# Fitting a minibinder to a DUF4440 domain-containing protein

The binder covers a mostly helical surface near the N-terminus of its target, a DUF4440 domain-containing protein. Alanine, leucine and isoleucine side chains lie there among charged and polar ones, and the 93-residue minibinder meets them with four β-strands.

Target sequence: MDTEIRQLEEALRIAMLTSDVAALDGLIADALIFVGPSGEVFGKQDDLALHRSGRQKLSMAEWQSVEIALHDQTAVALTTADLAGTFDGAAFSGRFRYCRFWGKTDGVWQVLGGSVVALPPAMETIA

Starting binder: MLEEFKEKLKEFAKDEPEEYLEALKKALKDVEEGKGSIVKVGEEKGFMFYINKDNVIAVLYFMDGKRERFIGEKLSIEEAKKFLEEMIKILEQ

In silico complex, binder last:
């Protein structure tokens, strides 16, 4: 049954890449607790506001791997992502690792919380 | 790209024609009514339609050899209605 979570991760990728606030609103639980790459804690409205305001705008989002641990009505998705875009007008690009916690309530899966960390640059750019 | 979605949908529906047609009709109804929903069909291969008031994110999924493939497409409401109507028509005949 991890296929459904992989499909939702793809829907989330598209929603993030296109700053689709309506889709994000449905994919993310109202009580979201999310830890950003600097350790800052965000809620759902903080995340939606980044997209709505354009403070965060992605030009590229690629899921390099998606690993799922499914446990009844919950799932942990470990997604390694290559991202590029702008944040507060400053360009960025990098590899990130999301750990997202999905929960199913009344037949609907939503992101309940998670964290993201930045990973080292790709090996070929260092060599 | 909607062409690959159309071809895969026709291919996948051959094994479960009633289930695919029912899912497409539910998705079209939900799009027309402007209410959010998730409509899924298939297990090892299939489609998920993530429907909200502004658009539809369609996710096609299948195995390509040993690799799991996911192809997502964001459709406007108008594009989604046209796609769903066309596929329903094809599957009914």
């Amino acid at each position: 049954m991890d296929t459904e979570i992989r499909q939702l991760e793809e829907a989330l990728r598209i929603a993030m890449l296109t700053s689709d606030v309506a889709a994000l609103d449905g994919l993310i639980a109202d009580a979201l607790i999310f830890v950003g790459p600097s350790g800052e804690v965000f809620g759902k409205q903080d995340d939606l506001a980044l997209h709505r305001s354009g403070r965060q705008k992605l030009s590229m989002a690629e899921w390099q791997s998606v690993e799922i641990a499914l446990h009844d009505q919950t799932a942990v998705a470990l997604t390694t992502a290559d991202l590029a875009g702008t944040f507060d007008g400053a360009a960025f690009s990098g590899r990130f690792r999301y750990c997202r916690f999905w929960g199913k309530t009344d037949g609907v899966w939503q992101v309940l919380g998670g964290s993201v960390v930045a990973l080292p640059p790709a090996m070929e750019t260092i060599a | 790209m909607l062409e690959e979605f159309k071809e895969k949908l026709k291919e996948f529906a051959k094994d479960e024609p009633e289930e695919y047609l029912e899912a497409l009709k539910k998705a079209l109804k939900d799009v027309e009514e402007g209410k959010g929903s998730i409509v899924k069909v298939g297990e090892e291969k299939g489609f998920m339609f993530y429907i909200n008031k502004d658009n539809v994110i369609a996710v096609l999924y299948f195995m390509d050899g040993k690799r799991e493939r996911f192809i997502g497409e964001k459709l406007s409401i108008e594009e989604a209605k046209k796609f769903l109507e066309e596929m329903i028509k094809i599957l009914e005949q």

Every structure and every effect on binding described here is a computed estimate, plausible but not measured. Each mutant changes one binder residue and is compared with the template, meaning the best design so far.

## 1. Position 61

What happens when tyrosine 61, on strand 3, becomes glutamate?

Result: The modelled interaction gets much weaker. Tyr61 rests against the target's Thr3 and Gln7, and a smaller, charged side chain probably cannot replace that ring. The mutant has no reliable placement on the target, so its own contacts are unknown.

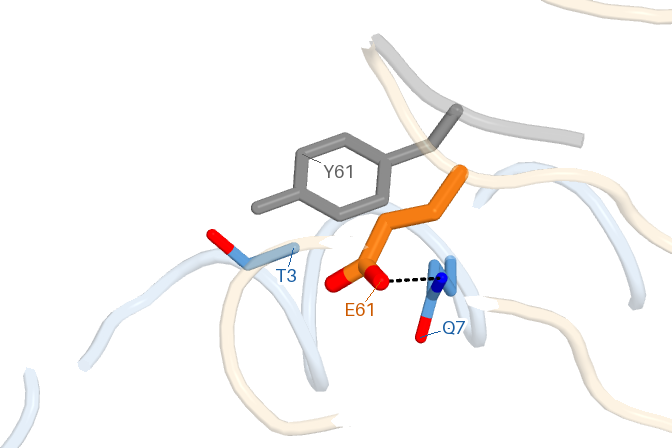
Tyrosine 61 to glutamate, with the old side chain gray, the new one orange, and target Thr3 and Gln7 blue. Only one of the repeated predictions is pictured each time, with dashes for its possible hydrogen bonds; the description keeps to bonds found in a majority of the models.

## 2. Position 55

How does asparagine 55 to arginine, also on strand 3, fare?

Result: Predicted binding weakens sharply, leaving no trustworthy pose. Asn55 forms a hydrogen bond with Asp20 in a target loop. Arginine could pair with an aspartate in principle, but it may be too long for this spacing.

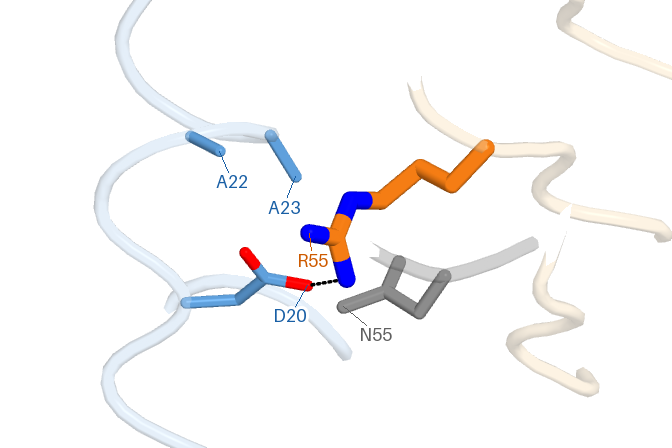
Asparagine 55 to arginine, beside target Asp20, Ala22 and Ala23.

## 3. Position 55

What does asparagine 55 to leucine do?

Result: The modelled interaction is far weaker, and the docking uncertain. Leucine is close to asparagine in size but its side chain cannot hydrogen-bond to target Asp20, which suggests that the polar amide matters.

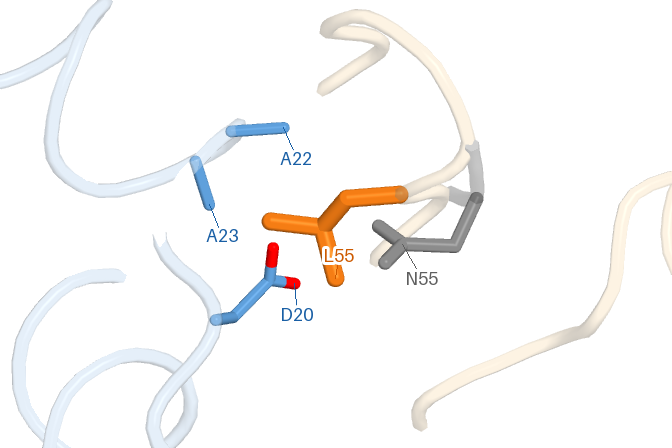
Asparagine 55 to leucine, laid onto the template's pose, with target Asp20, Ala22 and Ala23.

## 4. Position 50

On strand 2, what follows from tyrosine 50 to phenylalanine?

Result: The computed interaction gets weaker. Tyr50 lies against the target's Ala23, Gly26 and Leu27 and hydrogen-bonds to the backbone of Ala23 and Leu27. Phenylalanine keeps the ring yet finds no dependable pose, pointing to the missing hydroxyl as an anchor.

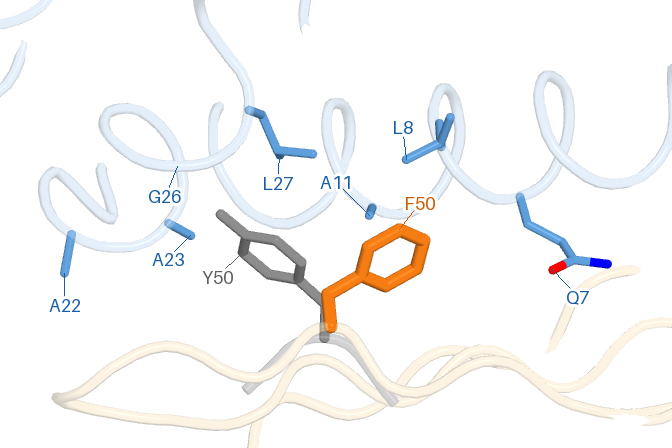
Tyrosine 50 to phenylalanine, among target residues including Ala23, Gly26 and Leu27.

## 5. Position 52

How does the design respond to asparagine 52 to glycine, on strand 2?

Result: Binding is predicted to weaken, with the binder's position left in doubt. Asn52 touches target Ala22. Glycine has no side chain to supply that contact and may also loosen the strand.

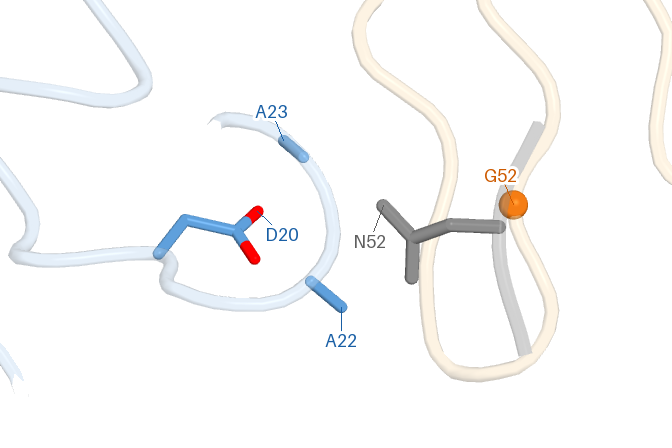
Asparagine 52 to glycine, near target Asp20, Ala22 and Ala23.

## 6. Position 54

What is the effect of aspartate 54 to glycine, in a binder loop?

Result: This mutation weakens the modelled interaction. Asp54 only grazes target Ala22 and the mutant cannot be placed reliably, so the contacts do not explain the loss. A change in the loop's shape or flexibility is one possibility.

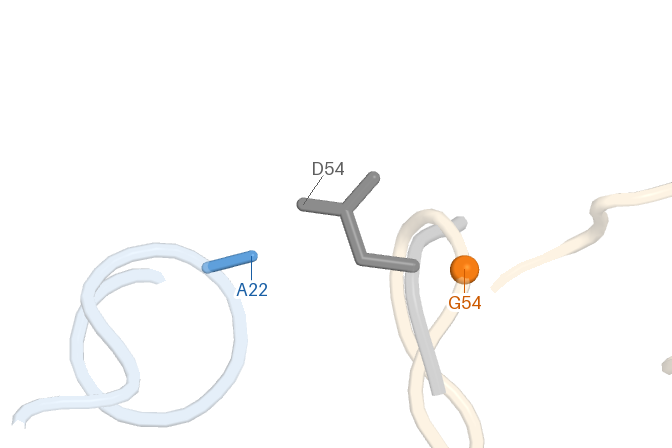
Aspartate 54 to glycine, with target Ala22.

## 7. Position 50

How does tyrosine 50 to serine compare with the template?

Result: The interaction comes out weaker in the model, and the pose is unresolved. Serine has a hydroxyl, but it is probably too short to reach the target backbone at Ala23 and Leu27, and it lacks the ring that covers them.

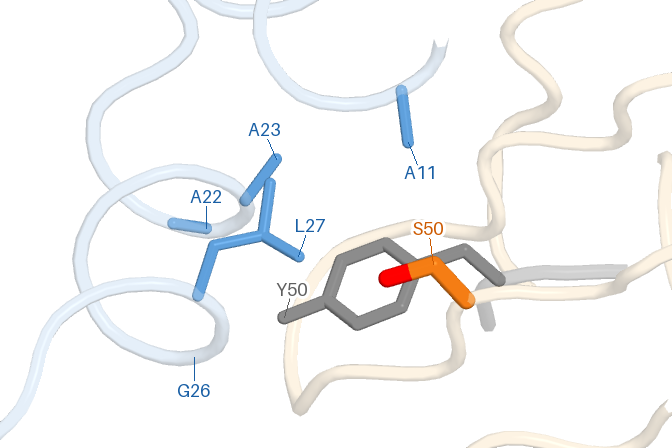
Tyrosine 50 to serine, facing target Ala11, Ala22, Ala23, Gly26 and Leu27.

## 8. Position 68

On strand 4, what does glutamate 68 to asparagine do?

Result: Predicted binding becomes much weaker, with no clear docking arrangement. Glu68 makes a salt bridge with the target's Arg6. Asparagine is shorter and neutral, so losing that charge pair is the likely cause.

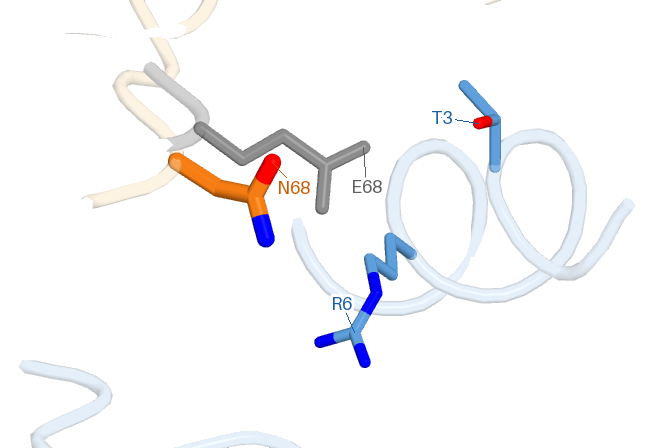
Glutamate 68 to asparagine, beside target Thr3 and Arg6.

## 9. Position 72

What comes of glycine 72 to tryptophan, further along strand 4?

Result: The modelled interaction weakens greatly. The backbone of Gly72 hydrogen-bonds to target Glu10, which requires a close approach. A bulky indole plausibly obstructs this, although the mutant's pose is too uncertain to confirm it.

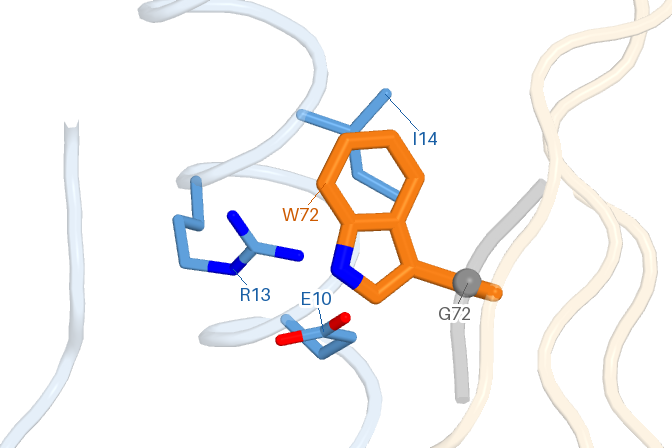
Glycine 72 to tryptophan, overlaid on the template's pose, with target Glu10, Arg13 and Ile14.

## 10. Position 72

What about glycine 72 to arginine?

Result: Computed binding is far weaker, and no convincing pose emerges. Any attraction to target Glu10 apparently fails to make up for the added bulk. Together with tryptophan, this suggests that there is little room here.

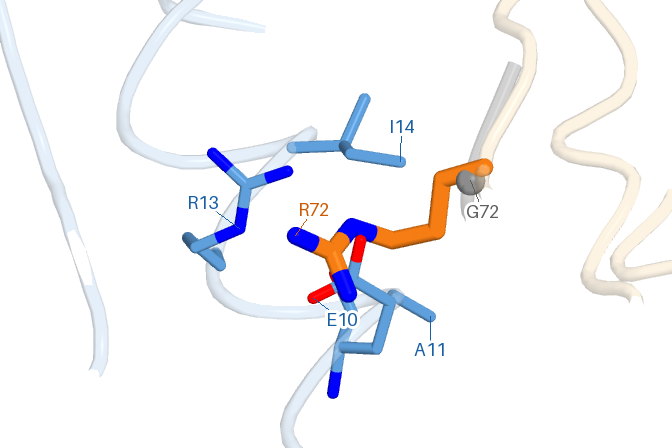
Glycine 72 to arginine, laid onto the template's pose, with target Glu10, Ala11, Arg13 and Ile14.

## 11. Position 55

Back on strand 3, how does asparagine 55 to tyrosine fare?

Result: A much weaker interaction is predicted, without a settled pose. Tyrosine can donate a hydrogen bond, but from much further out than asparagine. All three replacements fit the idea that target Asp20 is best met by a short polar side chain at this position.

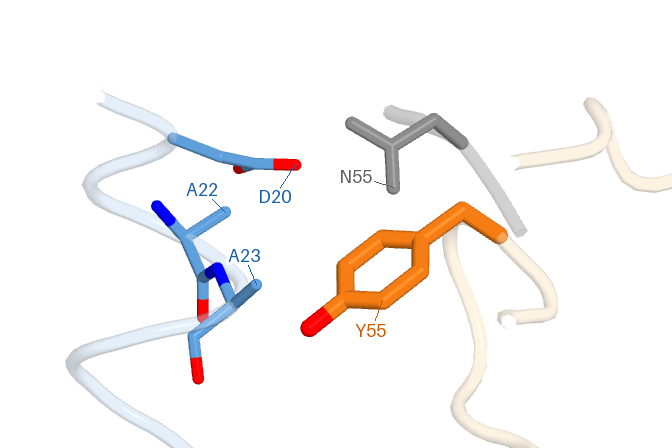
Asparagine 55 to tyrosine, near target Asp20, Ala22 and Ala23.

## 12. Position 59

What does valine 59 to tryptophan, on strand 3, bring?

Result: The modelled interaction gets far weaker. Val59 nestles against Gln7, Glu10 and Ala11 on a target helix. The mutant's placement is unreliable, but so large a ring would probably push strand and helix apart.

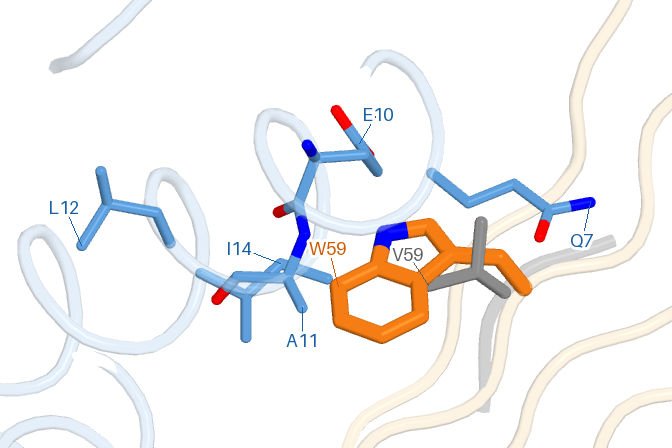
Valine 59 to tryptophan, overlaid on the template's pose, with target residues including Gln7, Glu10 and Ala11.

## 13. Position 57

On the same strand, what follows from isoleucine 57 to phenylalanine?

Result: Predicted binding weakens steeply, and the docking becomes doubtful. Ile57 fills a nonpolar patch formed by the target's Ala11, Ile14 and Ala15. Phenylalanine is hydrophobic too, so its size and flat shape are the likelier problem.

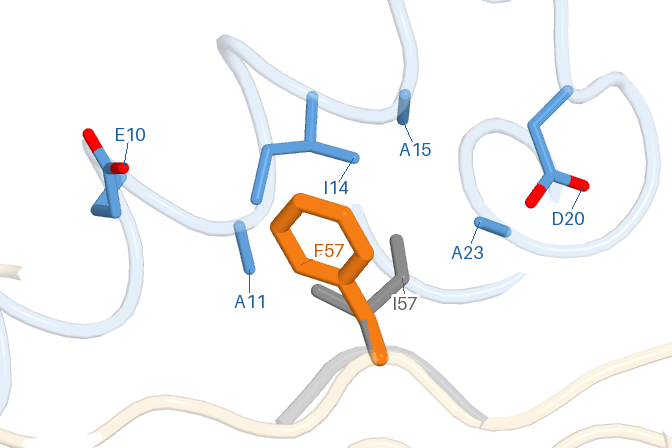
Isoleucine 57 to phenylalanine, laid onto the template's pose, with target residues including Ala11, Ile14 and Ala15.

## 14. Position 52

How does asparagine 52 to threonine, on strand 2, compare with the template?

Result: The modelled interaction gets stronger, and this mutant becomes the template. Where Asn52 touches only target Ala22, Thr52 reaches both Ala22 and Ala23. The binder's Tyr50 also gains a contact with target Leu8. Threonine's methyl group plausibly suits the two alanines, and its preference for β-strands may steady the sheet.

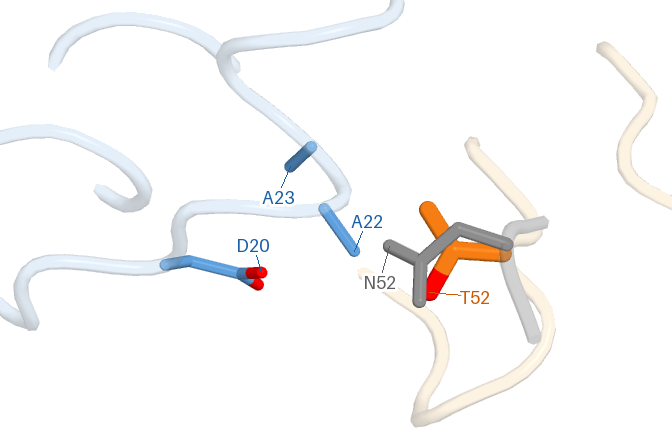
Asparagine 52 to threonine, beside target Asp20, Ala22 and Ala23.

## 15. Position 50

With Thr52 in place, what does tyrosine 50 to arginine do?

Result: Computed binding turns much weaker, with no credible pose. In this template, Tyr50 contacts the target's Leu8, Ala23 and Leu27 and hydrogen-bonds to the backbone of Gly26 and Leu27. A flexible, charged side chain is probably a poor match for that largely nonpolar site.

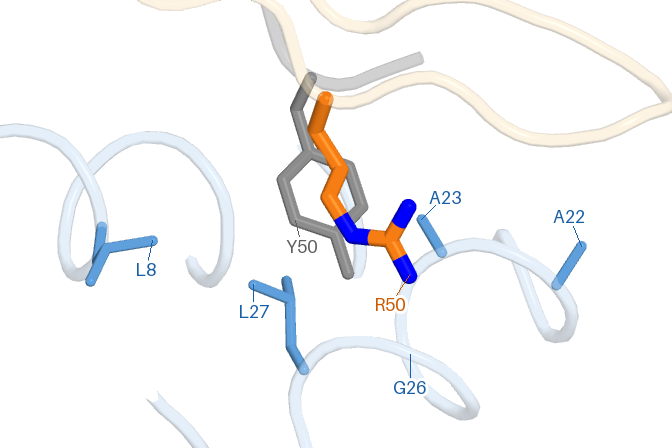
Tyrosine 50 to arginine, among target Leu8, Ala22, Ala23, Gly26 and Leu27.

## 16. Position 52

What is the effect of threonine 52 to isoleucine?

Result: The interaction is modelled as far weaker, and its geometry is uncertain. Isoleucine keeps threonine's β-branching but is larger and has no hydroxyl. Taken with glycine and asparagine, this suggests that the space beside target Ala22 and Ala23 suits a compact, partly polar side chain.

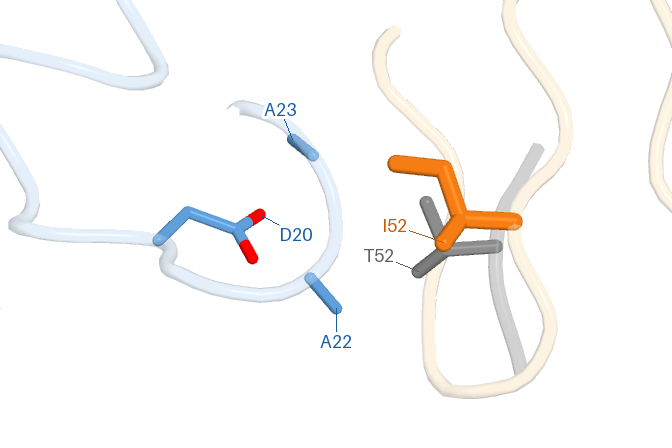
Threonine 52 to isoleucine, near target Asp20, Ala22 and Ala23.

## 17. Position 50

How does the design respond to tyrosine 50 to proline?

Result: Predicted binding weakens greatly, and the binder cannot be docked with confidence. Proline removes the ring that meets target Leu8, Ala23 and Leu27, along with the hydroxyl. Having no backbone NH, it may also disrupt strand 2.

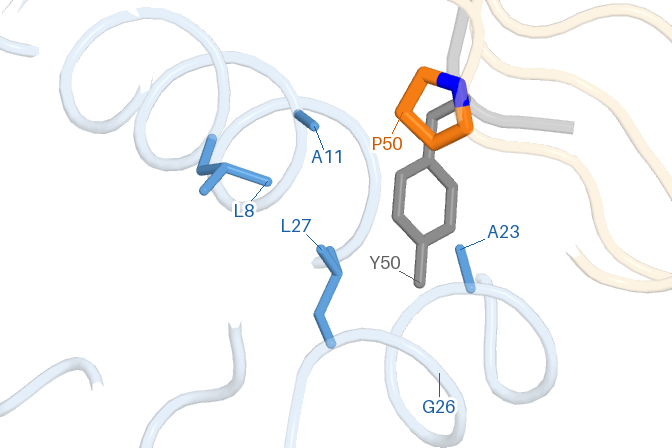
Tyrosine 50 to proline, facing target Leu8, Ala11, Ala23, Gly26 and Leu27.

## 18. Position 70

On strand 4, what comes of phenylalanine 70 to glutamate?

Result: The modelled interaction gets much stronger, and the mutation is kept alongside Thr52. Phe70 lies against the target's Arg6, Gln7 and Glu10. Glu70 gives up Gln7, still touches the other two, and adds a salt bridge to Arg6. That arginine now pairs with both Glu68 and Glu70 of the binder, so a complementary charge appears to suit this polar stretch better than an aromatic ring.

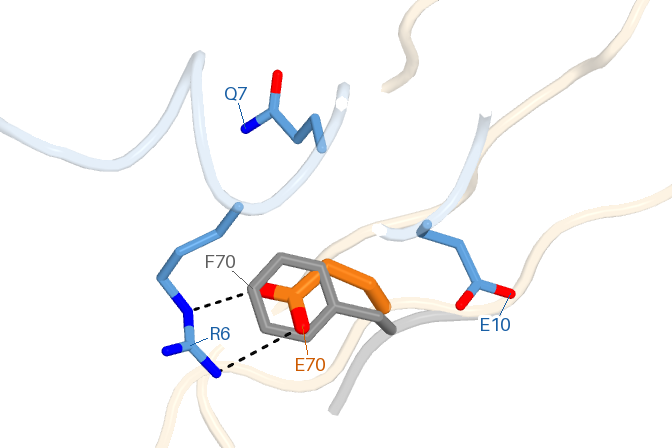
Phenylalanine 70 to glutamate, beside target Arg6, Gln7 and Glu10.

## The resulting design

The best design overall carries asparagine 52 to threonine and phenylalanine 70 to glutamate. Its modelled interaction is much stronger than that of the starting binder, and its interface is predicted with confidence.

Final binder: MLEEFKEKLKEFAKDEPEEYLEALKKALKDVEEGKGSIVKVGEEKGFMFYITKDNVIAVLYFMDGKREREIGEKLSIEEAKKFLEEMIKILEQ

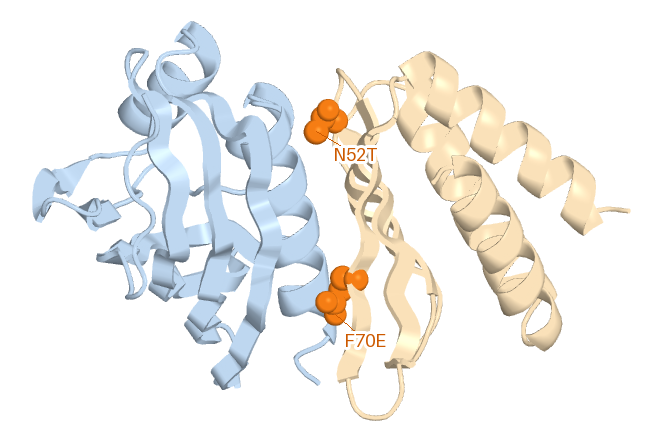
The whole final complex, with the target pale blue, the binder pale orange, and the side chains that differ from the start as orange spheres.

## What this target wants from a binder

At the centre, the predictions favor modest, branched hydrophobic side chains: Ile57 against the target's Ala11, Ile14 and Ala15, and Val59 against its Gln7, Glu10 and Ala11. They favor tyrosine at binder position 50, where the ring meets nonpolar residues and the hydroxyl reaches the target backbone. Tyr61 covers target Thr3 and Gln7, and compact Thr52 fits target Ala22 and Ala23.

Around that centre, the preferred partners are polar. The binder's Glu68 and Glu70 share target Arg6, and Asn55 hydrogen-bonds to target Asp20. Binder Lys74 also pairs with Asp20, though no mutant tests its importance. Glycine at binder position 72 appears to let the backbone approach target Glu10.

The predictions argue against large side chains at binder positions 55, 57, 59 and 72, glycine at 52 or 54, and isoleucine at 52. They also disfavor glutamate at 61 and giving up Tyr50, the amide of Asn55 or the charge of Glu68.